# Editing a minibinder against antitoxin VapB

The target was antitoxin VapB from Marinobacterium.

Target sequence: MNRIQTLPRTTAAIRYRQREQLTGGVVVLNKGIPTTWLPSMPPAKDWQEGIEAVDADGNEWSAQGGNEDGAEFWRQLNG

Starting binder: LSARMAAINAFLLIFNHFEESGMSKKELEKLTDKFQKKLKKTPPEDRARFARKLKNVATKMRKSGEDPQAKFEEIMAA

In silico complex, binder last:
Amino acid sequence: MNRIQTLPRTTAAIRYRQREQLTGGVVVLNKGIPTTWLPSMPPAKDWQEGIEAVDADGNEWSAQGGNEDGAEFWRQLNG
Amino acid sequence: LSARMAAINAFLLIFNHFEESGMSKKELEKLTDKFQKKLKKTPPEDRARFARKLKNVATKMRKSGEDPQAKFEEIMAA
């Protein structure tokens, strides 16, 4: 069961939104650490493979299918 | 690709290097906070130059193994 690993990312994103007073959009994380917030899910190609995102509904995403110079798609984690 | 996104992507390469070199999560959080604050303080007209400086640090790190820490700190302090 992999639900424990998704809770740390979602918790980090919630705390980041509270600190920055943000609603909606998506929190972008690298290795579990929030890096930025965007008003909508960006194209995966704008991010290196392995970058994570947590949307406002708490769904977790991972940028996949590429390399450090750009991913190909967002894959939902435990969605 | 915006200058803001270019700066973030360059920062992420540097971040991954520090993490792989053993920097703790607390230190990485402080590093990320420092980057975020500098990006917010950087006027739009200066963001492309800021992104290029970070990209150069990341490139030297990846190509020659140069330790990025001193130059990164210099860029954040400017």

All structures and binding outcomes here were computed, and none was measured.

1. The starting binder, our reference, had no reliably modelled position on the target, so its residues had no assignable partners. We began with Leu1Ile at its tip and Glu29Thr in helix 2. Predicted affinity hardly moved. Rebranching one side chain and removing the charge from another left the placement uncertain.

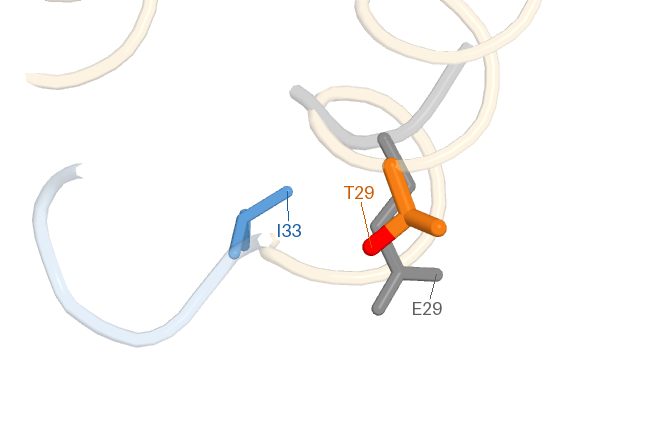
Glu29Thr is shown with target Ile33, with the old side chain gray, the new one orange and the target blue. In every panel, a dashed line is a polar contact in that particular model; a bond that most other predictions lack is treated as absent in the text.

2. Next came Glu29Pro in helix 2 and Arg62Gly in helix 3. This variant was predicted to bind more weakly, and its placement stayed unresolved. Proline interrupts a helix's backbone hydrogen bonds and glycine adds flexibility, so either may have loosened the fold.

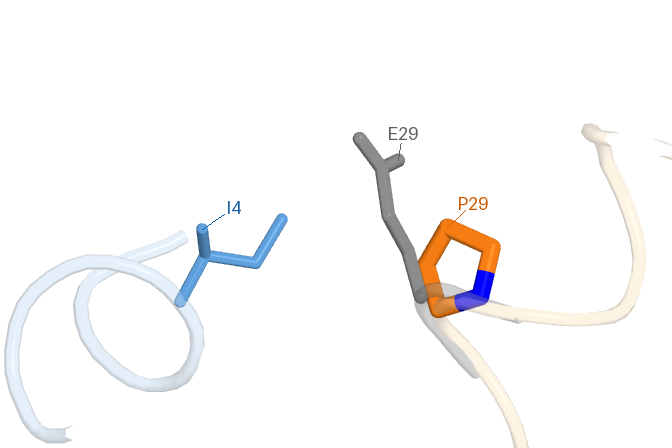
Glu29Pro is shown with target Ile4, the old binder overlaid on the new pose.

3. Lys25Ala, Glu29Asp and Thr32Asp all fell in helix 2. Predicted affinity decreased. There were no dependable contacts to consult, but aspartate is a poor helix former, and placing a pair about a turn apart may have been costly.

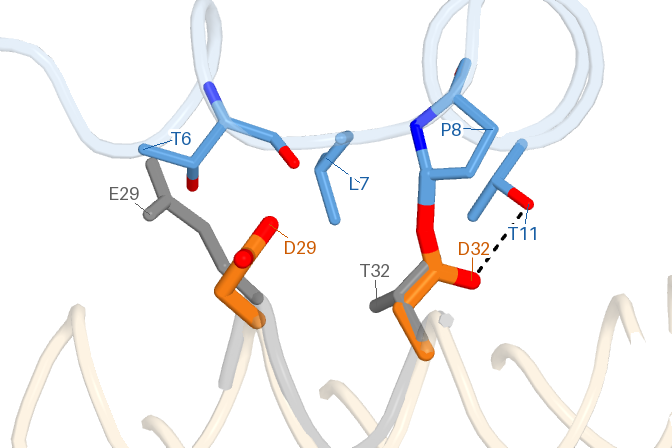
Thr32Asp and Glu29Asp appear with target Thr6, Leu7, Pro8 and Thr11, the old binder overlaid on the new pose.

4. Phe15Trp enlarged an aromatic ring in helix 1, while Arg62His shortened a side chain in helix 3. The model predicted weaker binding. Without a settled pose, we could not tell whether the added bulk or the lost charge mattered.

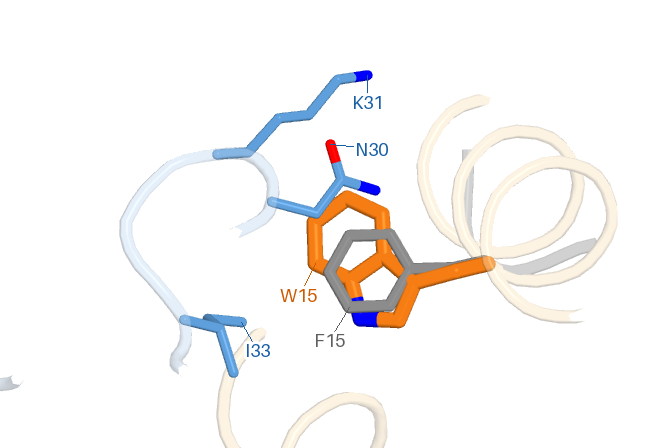
Phe15Trp is shown with target Asn30, Lys31 and Ile33.

5. This step put leucine into helices 1 and 2, through Ile8Leu and Glu29Leu. Predicted affinity fell. Leucine suits a helix and offers nonpolar surface, yet no clear binding mode emerged to explain the loss.

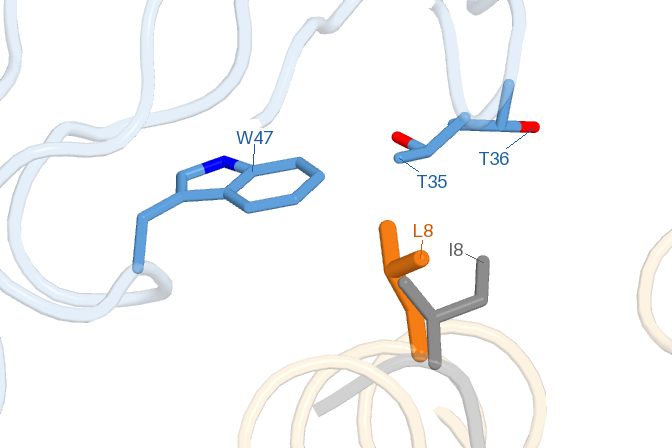
Ile8Leu is shown with target Thr35, Thr36 and Trp47.

6. Leu1Ala and Arg4Asn trimmed the binder's tip and the start of helix 1. Predicted binding was essentially unchanged. Neither new residue kept a lasting contact with the target, which suggested that the reference had gained little from the longer side chains.

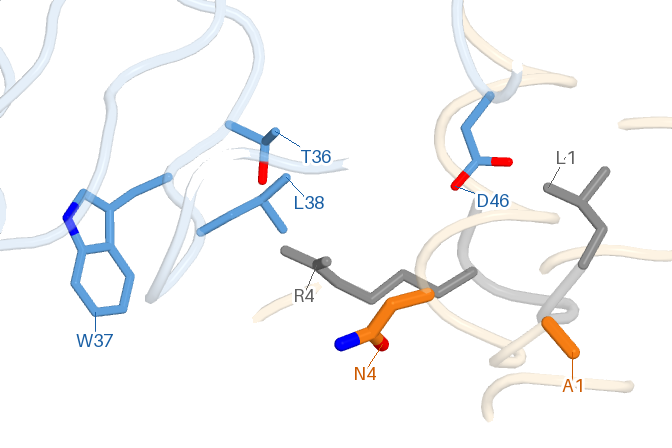
Arg4Asn and Leu1Ala appear with target Thr36, Trp37, Leu38 and Asp46.

7. Phe15Tyr added a hydroxyl to the ring in helix 1, and Gln36Leu replaced an amide in helix 2 with hydrocarbon. The pair was predicted to bind more weakly. Both altered hydrogen-bonding capacity, but the uncertain placement left the cause open.

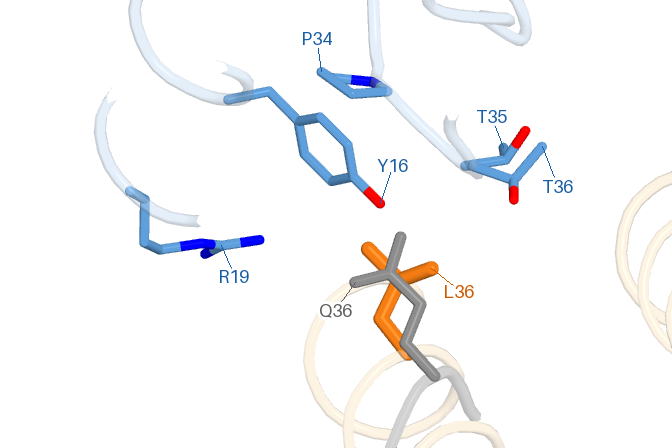
Gln36Leu is shown with target Tyr16, Arg19, Pro34, Thr35 and Thr36.

8. Phe15Tyr returned, now with Leu1Met at the tip and Asp33Tyr in helix 2. Predicted affinity decreased, again with no trustworthy pose. The shared Phe15Tyr became a suspect, although its companions could equally have been responsible.

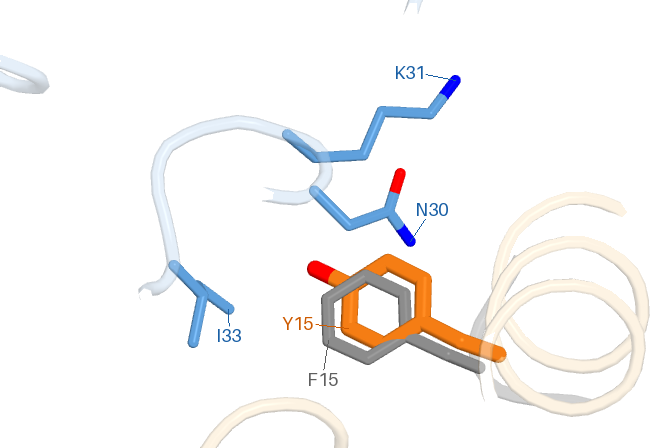
Phe15Tyr is shown with target Asn30, Lys31 and Ile33.

9. Glu29Phe and Lys40Tyr exchanged charged residues in helix 2 for aromatic ones. Binding was predicted to weaken. Rings generally need a matching surface to lie against, and the model found no convincing arrangement for these.

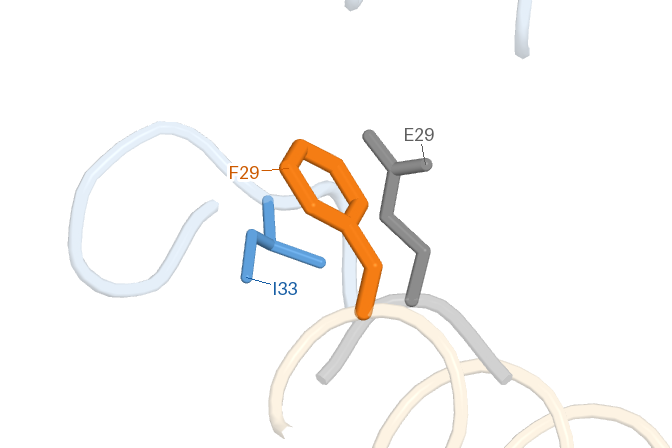
Glu29Phe is shown with target Ile33.

10. We then tried Glu29Met in helix 2 with Arg62Lys in helix 3. Predicted affinity stayed about level, and the pose remained unclear. Methionine kept a flexible chain and lysine kept the positive charge, which may be why the pair was tolerated.

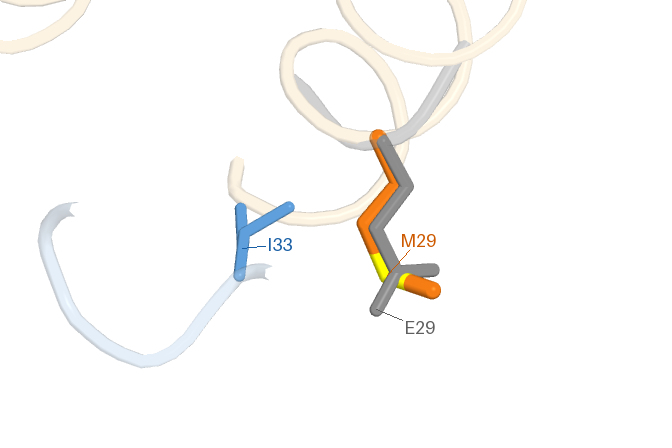
Glu29Met is shown with target Ile33.

11. Glu19Lys reversed a charge in helix 1, and Asp33Leu removed one from helix 2. The result was predicted to bind more weakly. The binder had become more positive, but with its location in doubt we could not identify a particular repulsion.

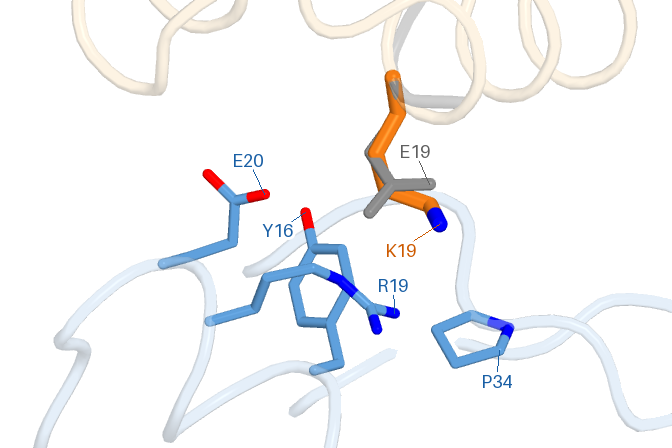
Glu19Lys appears with target Tyr16, Arg19, Glu20 and Pro34, the old binder overlaid on the new pose.

12. Asn16Ser in helix 1 and Leu28Ala in helix 2 both shortened side chains. There was little change in predicted affinity. Removing this bulk did not resolve how the binder sat on the target.

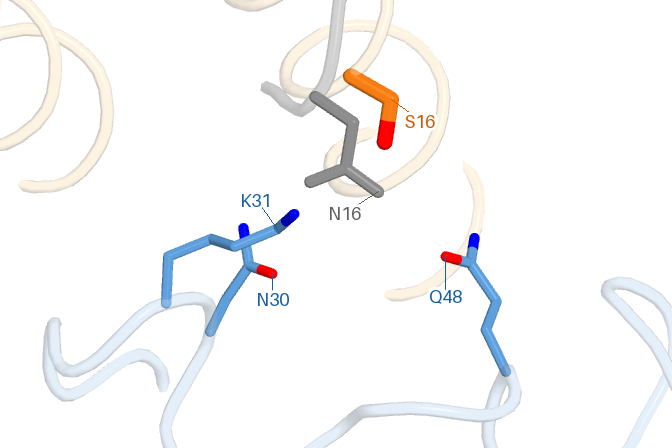
Asn16Ser is shown with target Asn30, Lys31 and Gln48.

13. Glu19Ser in helix 1 came with Lys25Met and Gln36Asn in helix 2, removing opposite charges and shortening an amide. Predicted binding held roughly steady. Contacts still could not be assigned, and the starting binder remained the reference.

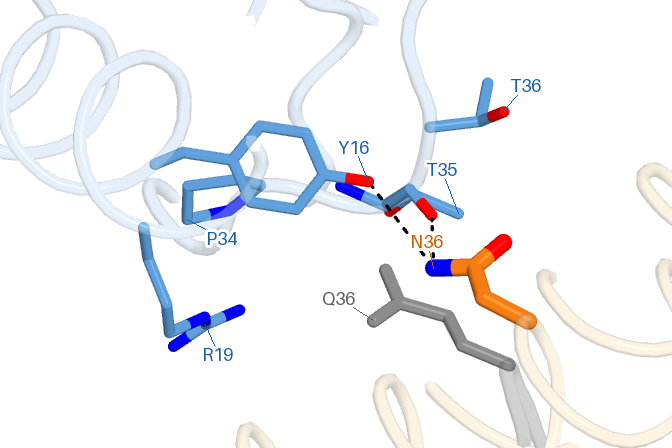
Gln36Asn is shown with target Tyr16, Arg19, Pro34, Thr35 and Thr36.

14. Asn9Gln in helix 1 joined Arg47His and Arg62Lys in helix 3, all at positions with no established partners. Predicted affinity increased, and this variant became the reference. We now had an interpretable pose, in which binder Gln9 hydrogen-bonded to the backbone of target Asp46. Glutamine's extra methylene may have brought the amide within reach. Binder His47 and Lys62 made no persistent target contacts, but indirect effects were possible, so Gln9 could not take sole credit.

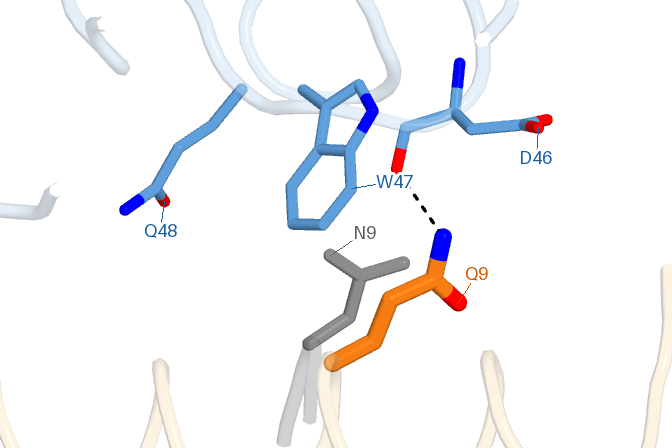
Asn9Gln is shown with target Asp46, Trp47 and Gln48.

15. Met5Arg and Phe15Tyr both changed helix 1. In the reference, Met5 rested against target Trp47, and Phe15 lay across target Asn30, Lys31 and Ile33. The variant was predicted to bind far more weakly, and the defined pose was lost. Burying a charge or a hydroxyl at these nonpolar contacts may have cost too much in lost hydration. Every variant with Phe15Tyr had lowered predicted affinity, though none carried it alone.

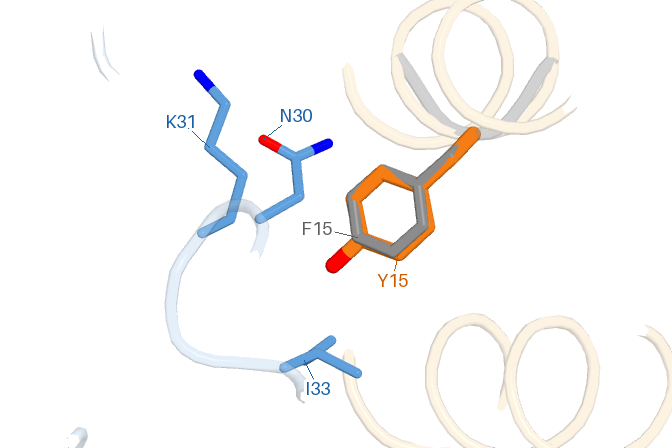
Phe15Tyr appears with target Asn30, Lys31 and Ile33, the variant overlaid on the earlier design's pose.

16. The next step combined Arg4Phe in helix 1 with Lys25Gln in helix 2. Arg4 had hydrogen-bonded to target Thr36, and Lys25 had leaned on target Ile33. Predicted affinity increased greatly, giving us a new reference. Binder Gln25 kept the contact with target Ile33 and added a hydrogen bond to the backbone of target Lys31. Binder Phe4 only grazed target Thr36 and Leu38, while binder Ile8 picked up target Thr35. A neutral amide may suit the neighbourhood of a target lysine better than another positive charge, and it can bond to backbone in a way that the alanine and methionine tried earlier could not. Still, the phenylalanine may have helped seat helix 1, and the edits were never separated.

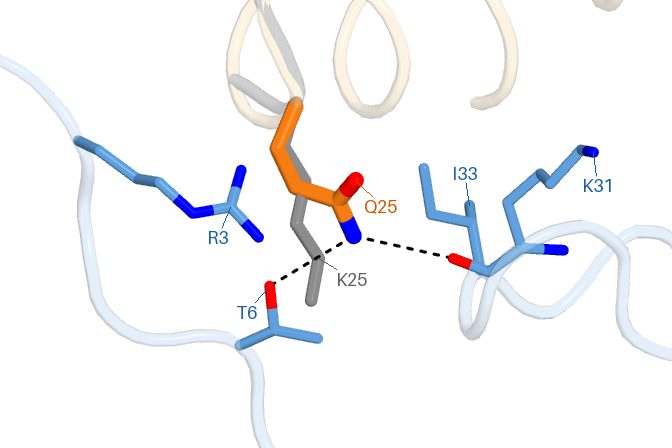
Lys25Gln appears with target Arg3, Thr6, Lys31 and Ile33, the old binder overlaid on the new pose.

17. Ile8Met, Phe11Ser and Phe15Met ran along one face of helix 1. Ile8 had nestled against target Thr35, Thr36 and Trp47, Phe11 had brushed target Thr35, and Phe15 had covered target Asn30, Lys31 and Ile33. Predicted affinity decreased. Binder Met8 kept the same partners, but Ser11 lost touch with the target and Met15 only skimmed target Asn30. Elsewhere, binder Met5 met target Asp46, and binder Asn16 and Glu19 settled against target Lys31. These gains apparently did not make up for losing the broad aromatic surfaces.

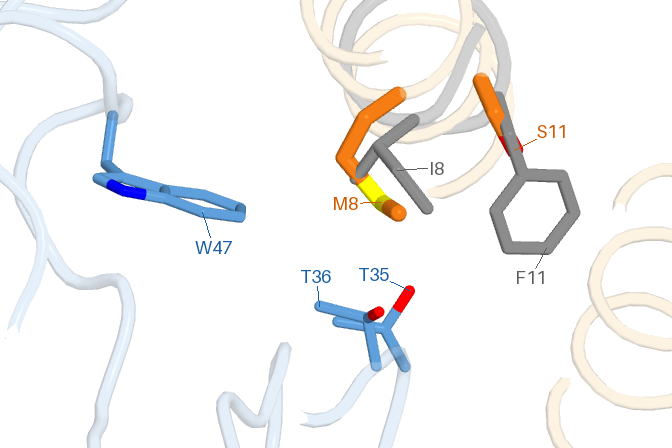
Ile8Met and Phe11Ser appear with target Thr35, Thr36 and Trp47.

18. Gln9Glu, Leu12Phe and Glu19Met were also in helix 1. Gln9 had bonded to the backbone of target Asp46, Leu12 had fitted among target Asn30, Trp47 and Ile51, and Glu19 had lightly touched target Lys31. Predicted affinity dropped sharply, and the binder could no longer be placed reliably. Glutamate cannot donate a hydrogen bond as glutamine does, and it would bring negative charge near target Asp46. Phenylalanine may also have overfilled the leucine's site. Either explanation was plausible, and the methionine's part was unknown.

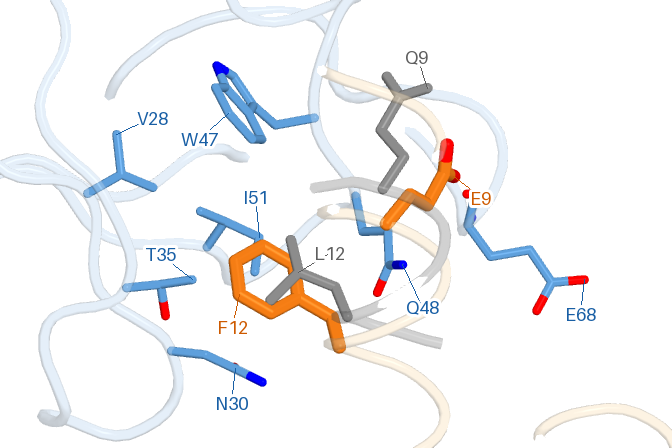
Leu12Phe and Gln9Glu appear with target Val28, Asn30, Thr35, Trp47, Gln48, Ile51 and Glu68.

19. Leu1Ser changed the tip, where leucine had just reached target Asp46, and Glu19Ala changed the helix 1 residue that had grazed target Lys31. This variant was predicted to bind more tightly and became the reference. Binder Ser1 had no regular target partner, while Ala19 sat against target Lys31. Contact with target Thr35 also passed from binder Ile8 to Phe11. A small, helix-favoring alanine may have allowed a closer approach to the lysine's hydrocarbon stem, and serine may have suited an exposed tip, but their contributions were not isolated.

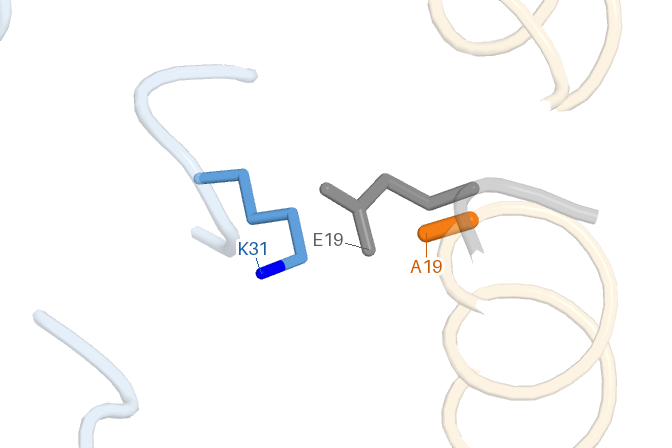
Glu19Ala is shown with target Lys31.

The best design overall was the one from step 19, carrying Leu1Ser, Arg4Phe, Asn9Gln, Glu19Ala, Lys25Gln, Arg47His and Arg62Lys. It was predicted to bind far more tightly than the starting binder, with a confidently modelled interface.

Final binder: SSAFMAAIQAFLLIFNHFAESGMSQKELEKLTDKFQKKLKKTPPEDHARFARKLKNVATKMKKSGEDPQAKFEEIMAA

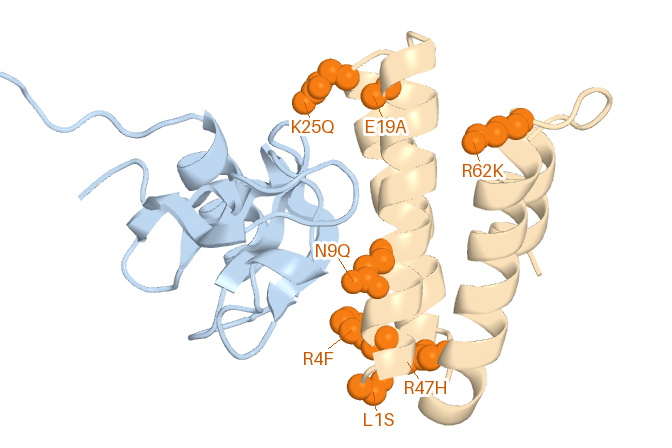
The whole final complex is shown with the target pale blue, the binder pale orange and the side chains that differ from the start as orange spheres.

What did this target want? The predictions favored a largely nonpolar face on binder helix 1, laid across the target's strands and Trp47. Binder Met5 met target Leu38 and Trp47, and binder Ile8 met target Thr36 and Trp47. Binder Leu12 fitted among target Asn30, Thr35, Trp47 and Ile51. Phenylalanines at binder positions 11 and 15 covered target Thr35 and target Asn30, Lys31 and Ile33, respectively, with a small alanine at binder position 19 against target Lys31.

Around that face, the predictions favored neutral amides. Binder Gln9 and Gln25 bonded to the backbone of target Asp46 and Lys31, respectively, and binder Asn16 bonded to target Asn30. Binder Gln36 bonded to target Arg19 and the backbone of target Pro34 and Thr35. Helix 2 also enclosed target Ile33 with binder Gln25, Glu29 and Thr32, and binder Lys40 formed a salt bridge with target Glu20.

The predictions argued against putting charge at binder positions 5 and 9, enlarging Leu12, shrinking Phe11, replacing Phe15, or putting proline or aspartate into the contact face of helix 2. Because every edit came with others, these cautions remained inferences about single positions. The favored pattern was close nonpolar packing, bordered by amides long enough to reach the target's backbone.